The target is an HPt domain-containing protein from Celeribacter.

Target sequence: MPNKSLSDAAIRQRLAEAIGRTRQNFIDDLIVKMPEIEGLQARIGACPGDRDALDRLAFLTHRMSGIAATVGFPEIGKRAGAIHDLVSSFERSDRHQTILSREIETLLDLMEDAVVDEM

Starting minibinder sequence: SDENLTPGERAAKQRLIRELRRKTRRILAYLRANPDFFGGDEQFYYDFAPEVLEIILEALEAGDPEVDLVDQMEFLVNVFWNLVFNP

Predicted complex (target, then binder):
Amino acid sequence: MPNKSLSDAAIRQRLAEAIGRTRQNFIDDLIVKMPEIEGLQARIGACPGDRDALDRLAFLTHRMSGIAATVGFPEIGKRAGAIHDLVSSFERSDRHQTILSREIETLLDLMEDAVVDEM
Amino acid sequence: SDENLTPGERAAKQRLIRELRRKTRRILAYLRANPDFFGGDEQFYYDFAPEVLEIILEALEAGDPEVDLVDQMEFLVNVFWNLVFNP
């Protein structure tokens, strides 16, 4: 089988297979990340200036936002991106803390829905 | 399909192919030079990005993919570009 003269159809199939495998791995990762994000939410709620928790949350949500849309979860990607933006610009503000808490709850609900729907 | 592209649209497609080829090469080079970029517990992200980008690079170097496939590749390349270079 020639490996350099592939048709568009063959390329599309290879992309779809790689994306499909990654979608399953993404769902498995959501199961692991949900309790971590819940823990980070609790730490930030108790101490809004907890830089280690904020930095970890920004890191996780940036990575999640990048991958979620590619594997077919655009709303997870959108909410993760919104959290990343909030945390990256986050200063001491009661309004930002309230918005951040609600965005995290929304993301966790979407993650749970994705896990349940895929099982 | 490409059969109805105007000469200007074909030129625009070729410019996009060259741009995506350059971006794809830069992302792959960066990830190879930075094997810890995604961290140990995120290895599936690291495996996914090179696999997809290598398929895309092969397609962009070997042929003249149809415009709708080029558009799909643009979406994927830009997702990884932003993930790596716009953290």
């Amino acid at each position: 089988m020639p490996n350099k003269s592939l048709s568009d159809a063959a390329i599309r199939q290879r992309l779809a297979e790689a994306i499909g495998r990654t979608r399953q791995n993404f769902i498995d990762d959501l199961i692991v990340k949900m309790p971590e994000i819940e823990g980070l939410q609790a730490r930030i709620g108790a101490c809004p200036g907890d830089r280690d928790a904020l930095d970890r949350l920004a890191f996780l949500t940036h990575r999640m936002s990048g991958i979620a849309a590619t594997v077919g979860f655009p709303e997870i990607g959108k909410r993760a991106g919104a959290i990343h933006d909030l945390v990256s610009s986050f200063e001491r503000s009661d309004r930002h803390q309230t918005i951040l808490s609600r965005e995290i709850e929304t993301l966790l609900d979407l993650m749970e829905d994705a896990v349940v729907d895929e099982m | 399909s490409d059969e109805n592209l105007t000469p200007g649209e074909r030129a625009a497609k070729q410019r996009l192919i060259r741009e995506l080829r350059r971006k794809t090469r830069r992302i792959l080079a960066y990830l190879r030079a930075n094997p810890d970029f995604f961290g140990g517990d995120e290895q599936f992200y690291y495996d996914f990005a090179p696999e997809v980008l290598e398929i895309i690079l092969e397609a962009l170097e070997a042929g003249d993919p149809e415009v709708d496939l080029v558009d799909q590749m643009e979406f994927l390349v830009n997702v990884f570009w932003n993930l790596v270079f716009n953290p």

All structures and outcomes here were predicted by computation, not measured.

The first variant changed the binder's valine 79 to isoleucine and leucine 83 to phenylalanine, both in helix 3. Valine had touched target Gly66 and Thr70, and leucine His62 and Arg63. Neither this variant nor the template, the best design so far, was predicted to bind better. Each larger side chain reached further, to target Ala69 and Gly66 respectively, but losses elsewhere may have cancelled any gain.

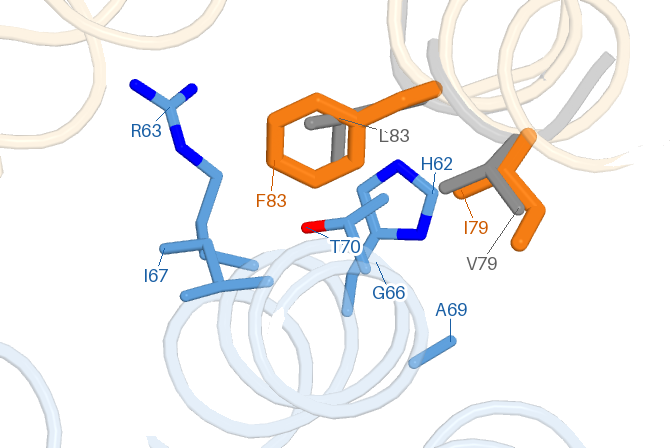
Valine 79 to isoleucine and leucine 83 to phenylalanine (old side chains gray, new orange), with target residues including His62, Gly66 and Thr70 in blue. These views use one predicted model apiece and draw its polar contacts as dashes; a bond that most other predictions lack is treated as absent in the text.

Next came glutamate 51 to aspartate, leucine 76 to alanine and proline 87 to aspartate. On the target, glutamate had met Ala18 and Arg21, leucine had contacted Leu15 and Thr70, and proline had grazed His62. Predicted binding was poorer. Binder Asp51 kept only the Arg21 salt bridge, while Ala76 and Asp87 made no lasting contact. Lost hydrophobic packing at position 76 was a plausible cause.

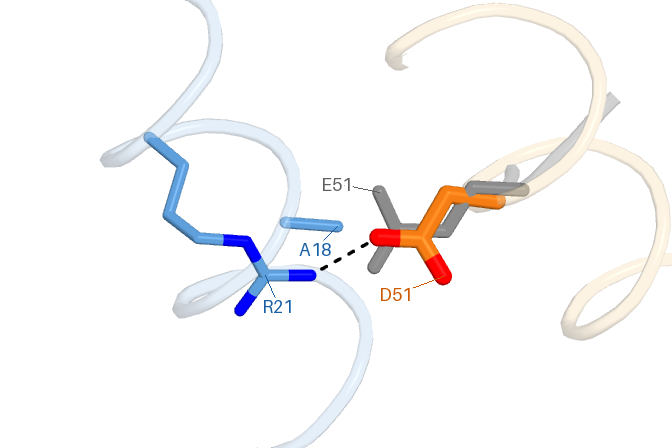
Glutamate 51 to aspartate, beside target Ala18 and Arg21.

Phenylalanine 44 to valine was combined with leucine 83 to methionine and proline 87 to glutamine. The phenylalanine, in helix 2, had rested against target Thr22, Asn25, Phe26 and Asp29. Predicted affinity came out flat. Valine retained Asn25 and Phe26, while methionine reached target Arg63, Gly66 and Ile67, so the ring seemed either dispensable or compensated for.

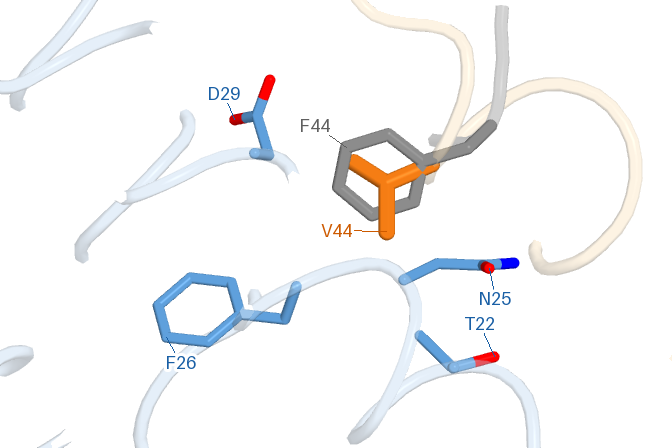
Phenylalanine 44 to valine, with target Thr22, Asn25, Phe26 and Asp29.

Another variant paired glutamate 42 to glycine with proline 87 to glutamine. The loop glutamate had touched target Phe59 and formed a salt bridge with Arg63. With these mutations, the modelled binder appeared to match the template. Glycine only brushed Arg63, and glutamine target His62, suggesting that the bridge brought little net benefit.

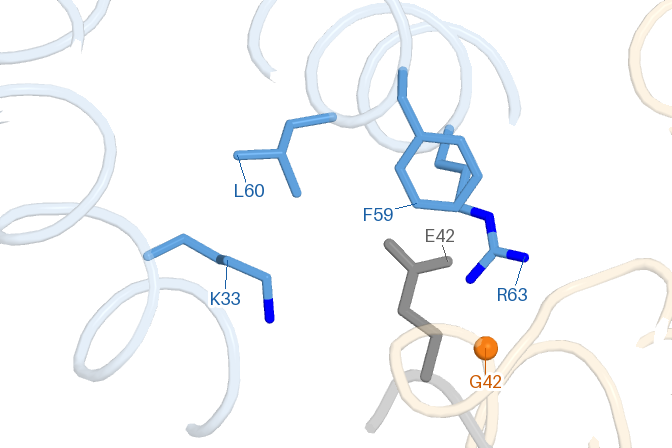
Glutamate 42 to glycine, near target Phe59 and Arg63.

Tyrosine 45 to isoleucine came with leucine 69 to lysine. The tyrosine had contacted target Ile67, and the leucine, in helix 3, Asp8, Ile11 and Arg12. Affinity was predicted to fall sharply. Isoleucine made no stable contact, lysine put a positive charge beside target Arg12, and binder Asp68 lost its bridge to that arginine. Repulsion and lost packing probably both contributed.

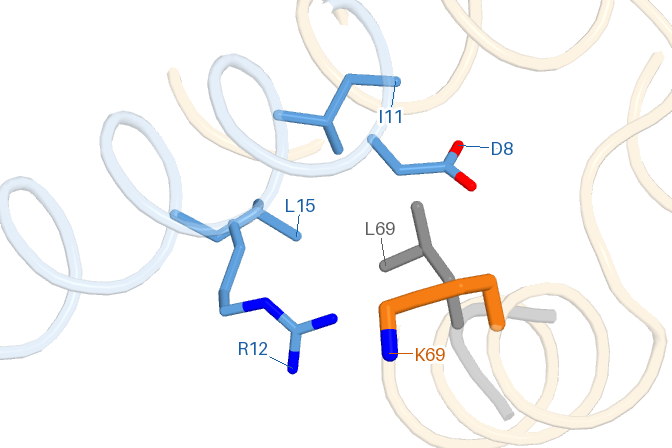
Leucine 69 to lysine, among target Asp8, Ile11, Arg12 and Leu15.

The next mutations were phenylalanine 37 to glutamine, tyrosine 45 to valine and proline 65 to phenylalanine. The old residues had, respectively, made a backbone hydrogen bond with target Arg63, touched Ile67 and grazed Asp8. Neither variant nor template emerged as the better predicted binder. Positions 37 and 45 largely disengaged, but binder Phe65 spread over target Leu6, Ser7, Asp8 and Ile11, perhaps making up the difference.

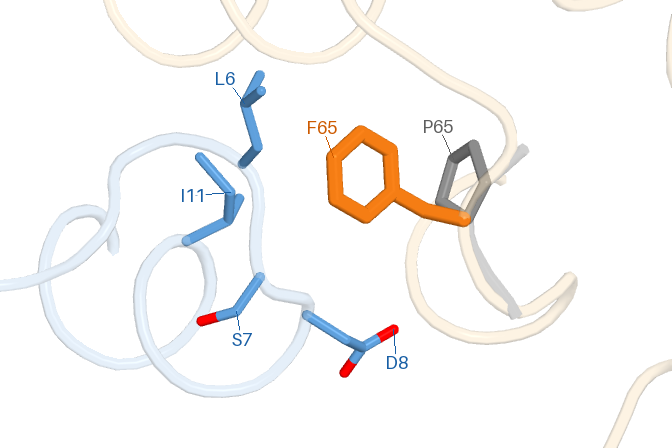
Proline 65 to phenylalanine, with target Leu6, Ser7, Asp8 and Ile11.

Aspartate 41 to asparagine accompanied glutamine 72 to leucine. The aspartate had formed a salt bridge with target Arg56, and the glutamine had skimmed Leu15. Binding was expected to be comparable. Asparagine only grazed target Asp29, and leucine Arg12 and Leu15. This loop salt bridge also seemed to count for little.

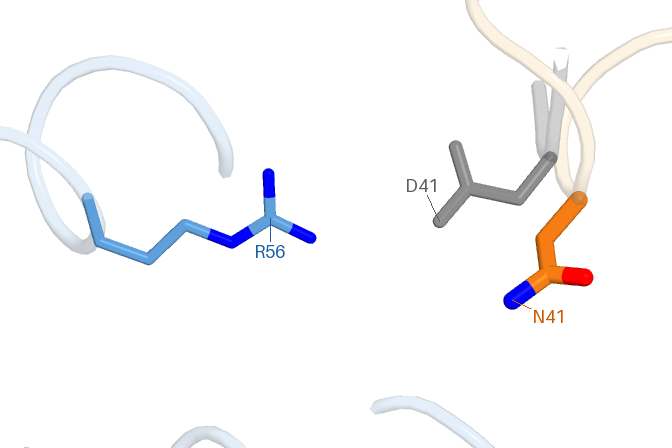
Aspartate 41 to asparagine, beside target Arg56.

Phenylalanine 37 to tyrosine was tried with phenylalanine 75 to glutamate. The former residue had hydrogen-bonded with target Arg63, and the latter had covered Ala69 and Thr70. Computed affinity registered little change. Neither replacement held a target contact, which suggested that both positions were peripheral.

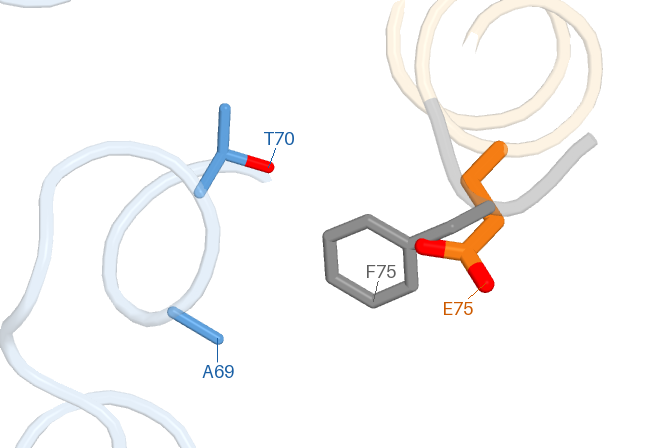
Phenylalanine 75 to glutamate, near target Ala69 and Thr70.

Phenylalanine 38 to isoleucine was then paired with leucine 76 to alanine. The phenylalanine had engaged target Arg63 through packing and a backbone hydrogen bond, while the leucine had spanned Leu15 and Thr70. The modelled variant underperformed the template. Isoleucine scarcely reached Arg63, and alanine lost both partners. A second decline with binder Ala76 pointed to a need for bulk there, although that mutation was never tested alone.

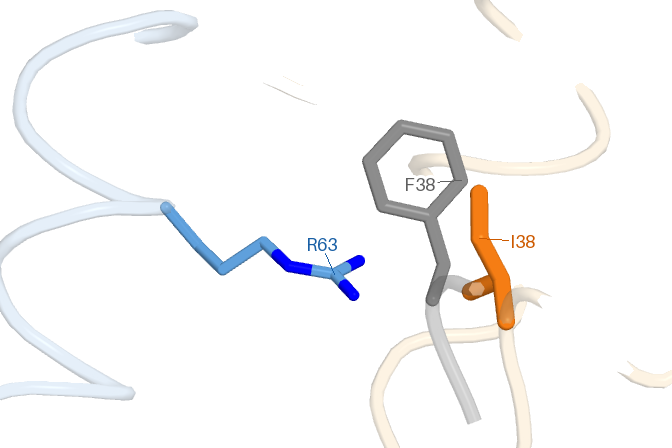
Phenylalanine 38 to isoleucine, beside target Arg63.

The following variant carried tyrosine 45 to glutamate, glutamate 51 to arginine and leucine 69 to arginine. Their former target partners included Ile67, Arg21 and Arg12, respectively. Predicted affinity dropped steeply. The binder could not be placed reliably on the target, so there were no contacts to interpret. Charge near a hydrophobic residue and arginines facing arginines were possible causes.

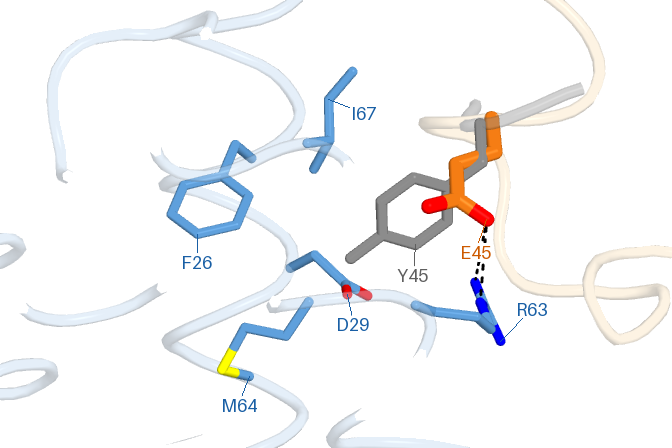
Tyrosine 45 to glutamate, with target Phe26, Asp29, Arg63 and Ile67.

Valine 79 to threonine came with proline 87 to aspartate. Valine had sat against target Gly66 and Thr70, and the terminal proline had brushed His62. Of the two designs, the variant was the better predicted binder, and it became the template. Threonine kept valine's partners, aspartate settled against His62, and binder Tyr45 gained target Thr22. A hydroxyl might suit the partly polar surface at Thr70, but neither mutation could be credited alone.

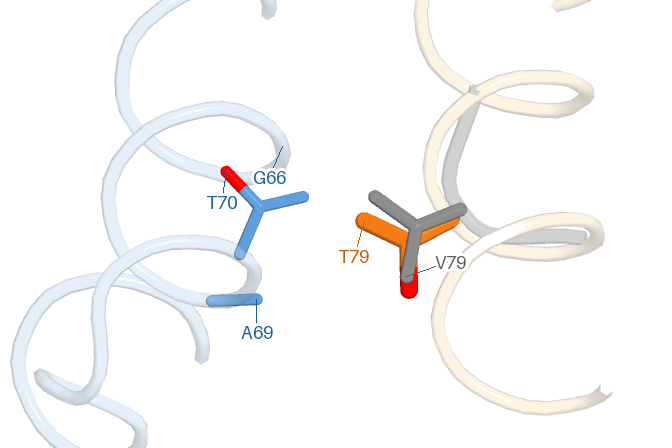
Valine 79 to threonine, near target Gly66, Ala69 and Thr70.

This template received glutamate 42 to glycine, proline 50 to isoleucine and aspartate 87 back to proline. Glutamate had engaged target Arg63 and Ile67, aspartate had touched His62, and proline 50 had no regular partner. Predicted binding was far better, and all three mutations were carried forward. The new residues made little or no contact, but binder Asp41 gained salt bridges to target Lys33 and Arg63. Proline disrupts helical hydrogen bonding, so replacing it may have steadied helix 2. That would fit the glycine mutation's earlier neutral showing, though no variant isolated the cause.

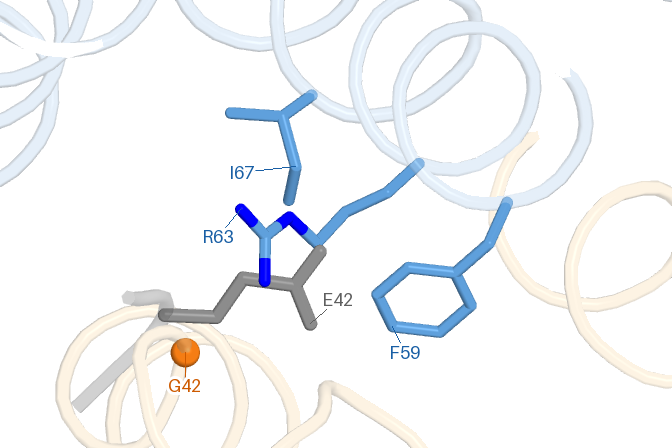
Glutamate 42 to glycine, with target Phe59, Arg63 and Ile67.

Next were glutamate 51 to lysine and leucine 69 to glutamate. The old glutamate had paired with target Arg21, and the leucine had lain against Asp8, Ile11 and Arg12. The variant was predicted to fall short of the template. Lysine lost the bridge and approached the like-charged target Arg14. Binder Glu69 bridged to Arg12 but lost Ile11 and sat near the negative Asp8, so one new ion pair apparently could not repay these costs.

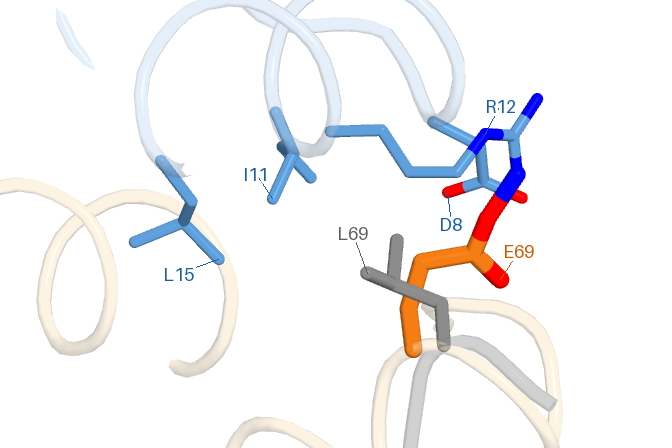
Leucine 69 to glutamate, among target Asp8, Ile11, Arg12 and Leu15.

Tyrosine 45 to leucine was combined with phenylalanine 48 to glutamine. By now the tyrosine touched target Thr22, Phe26, Arg63 and Ile67 and hydrogen-bonded to Asp29, while the phenylalanine contacted Ala18, Ile19, Thr22, Ile67 and Thr70. Computed affinity was down by a wide margin. Leucine kept only Arg63 and Ile67, and glutamine only Thr22. Together, the two rings probably formed the core of the interface.

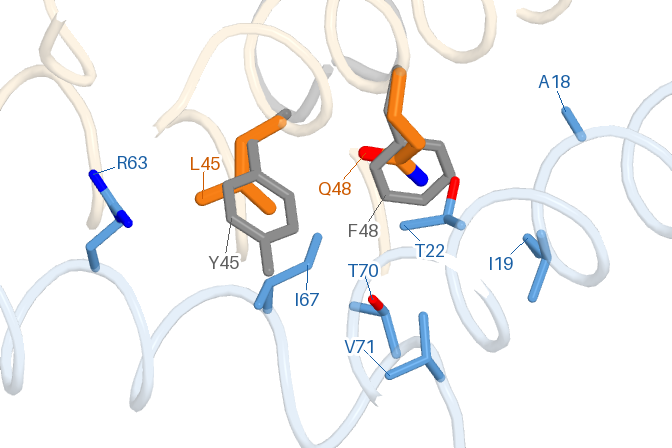
Tyrosine 45 to leucine and phenylalanine 48 to glutamine, with target Ile19, Thr22, Arg63 and Ile67.

Phenylalanine 44 to histidine came with threonine 79 back to valine and proline 87 to glutamine. The old residues had lain by target Arg21, Thr22 and Asn25, by Gly66 and Thr70, and loosely by His62 and His84, respectively. Affinity was expected to stay put. Histidine retained Asn25, valine kept both partners, and glutamine leaned on His62. The threonine hydroxyl therefore seemed inessential in this setting.

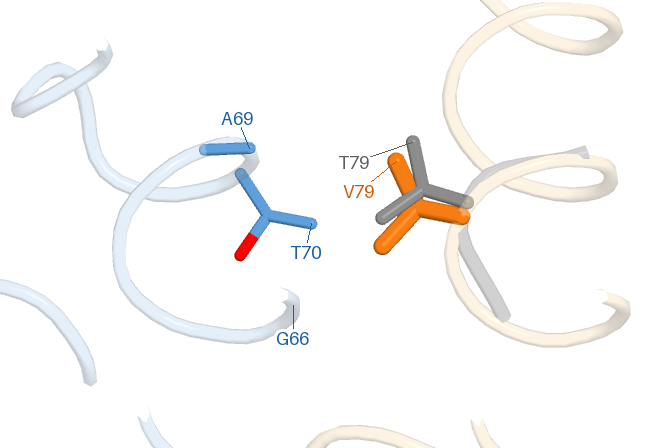
Threonine 79 to valine, near target Gly66, Ala69 and Thr70.

Another variant changed aspartate 2 to glutamate, alanine 29 to aspartate and phenylalanine 44 to valine. The old aspartate had bridged to target Lys4, while the alanine, in helix 1, had no settled partner. Predicted binding favored neither variant nor template. The bridge disappeared and valine held only target Asn25, implying that the lost contacts were minor.

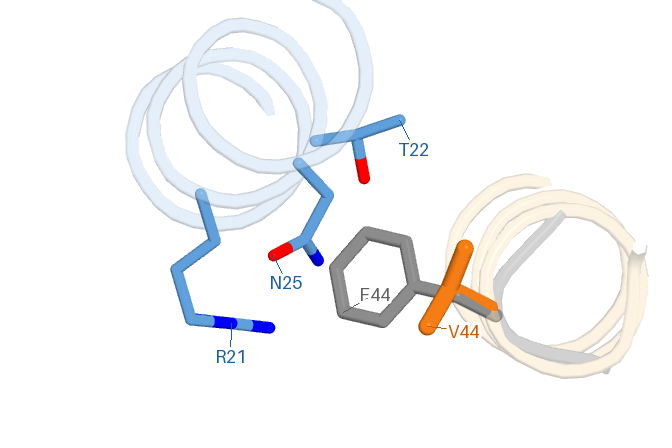
Phenylalanine 44 to valine, beside target Arg21, Thr22 and Asn25.

Phenylalanine 44 to lysine joined phenylalanine 75 to tryptophan and leucine 83 to methionine. On the target, the second ring had touched Ala69, and the leucine His62 and Gly66. Binding was predicted to be similar. Lysine formed a salt bridge with target Asp29, tryptophan added Thr70, and methionine reached Ile67. These gains may simply have replaced the packing given up.

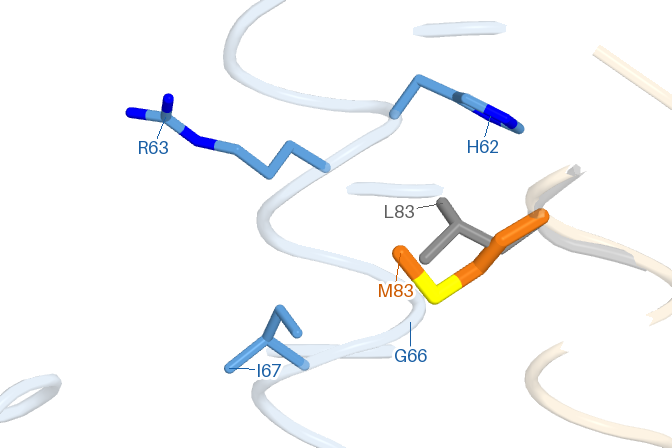
Leucine 83 to methionine, with target His62, Arg63, Gly66 and Ile67.

Phenylalanine 44 to proline was paired with alanine 59 to glycine. The ring had met target Arg21, Thr22 and Asn25, and the alanine Ile11. The modelled variant roughly matched the template. Proline merely skimmed Asn25, and glycine Ile11. Both can weaken helices, but were perhaps tolerated because they lay near the ends of helix 2.

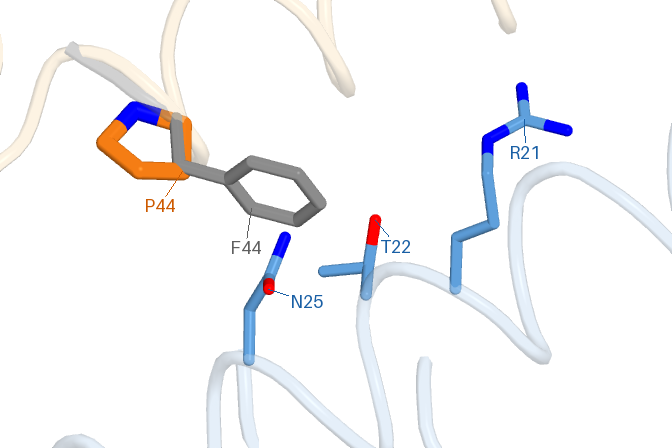
Phenylalanine 44 to proline, beside target Arg21, Thr22 and Asn25.

The best design overall, predicted to bind far better than the start, differed from it by glutamate 42 to glycine, proline 50 to isoleucine and valine 79 to threonine.

Its sequence: SDENLTPGERAAKQRLIRELRRKTRRILAYLRANPDFFGGDGQFYYDFAIEVLEIILEALEAGDPEVDLVDQMEFLVNTFWNLVFNP

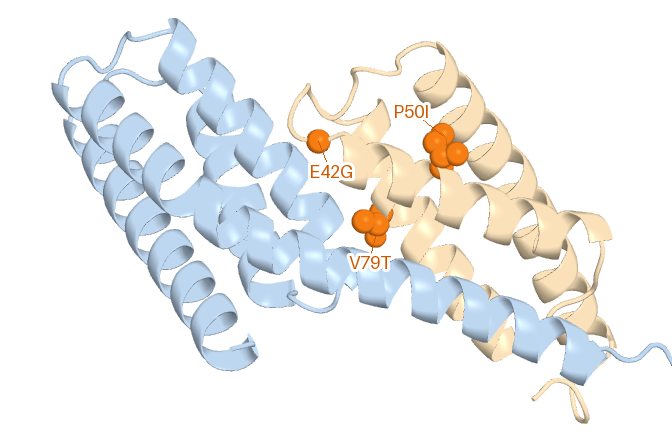
The final complex, with the target pale blue, the binder pale orange and side chains that differ from the start as orange spheres.

The predictions favored a binder with aromatic Tyr45 and Phe48 against the target surface around Thr22 and Ile67, supported by hydrophobic Leu69 at target Ile11 and Leu76 at target Leu15 and Thr70. They also favored an acidic residue at binder position 51, facing target Arg21. The largest gain came with binder Gly42, Ile50 and Pro87 together, possibly through the shape of the loop and helix. Binder positions 37, 44, 75, 83 and 87 accepted varied side chains, and position 79 took threonine, valine or isoleucine.

The predictions disfavored variants with either charge at binder position 69, a positive charge at 51, alanine at 76, or both rings removed from 45 and 48. Because mutations always came in groups, each of these preferences remained an inference.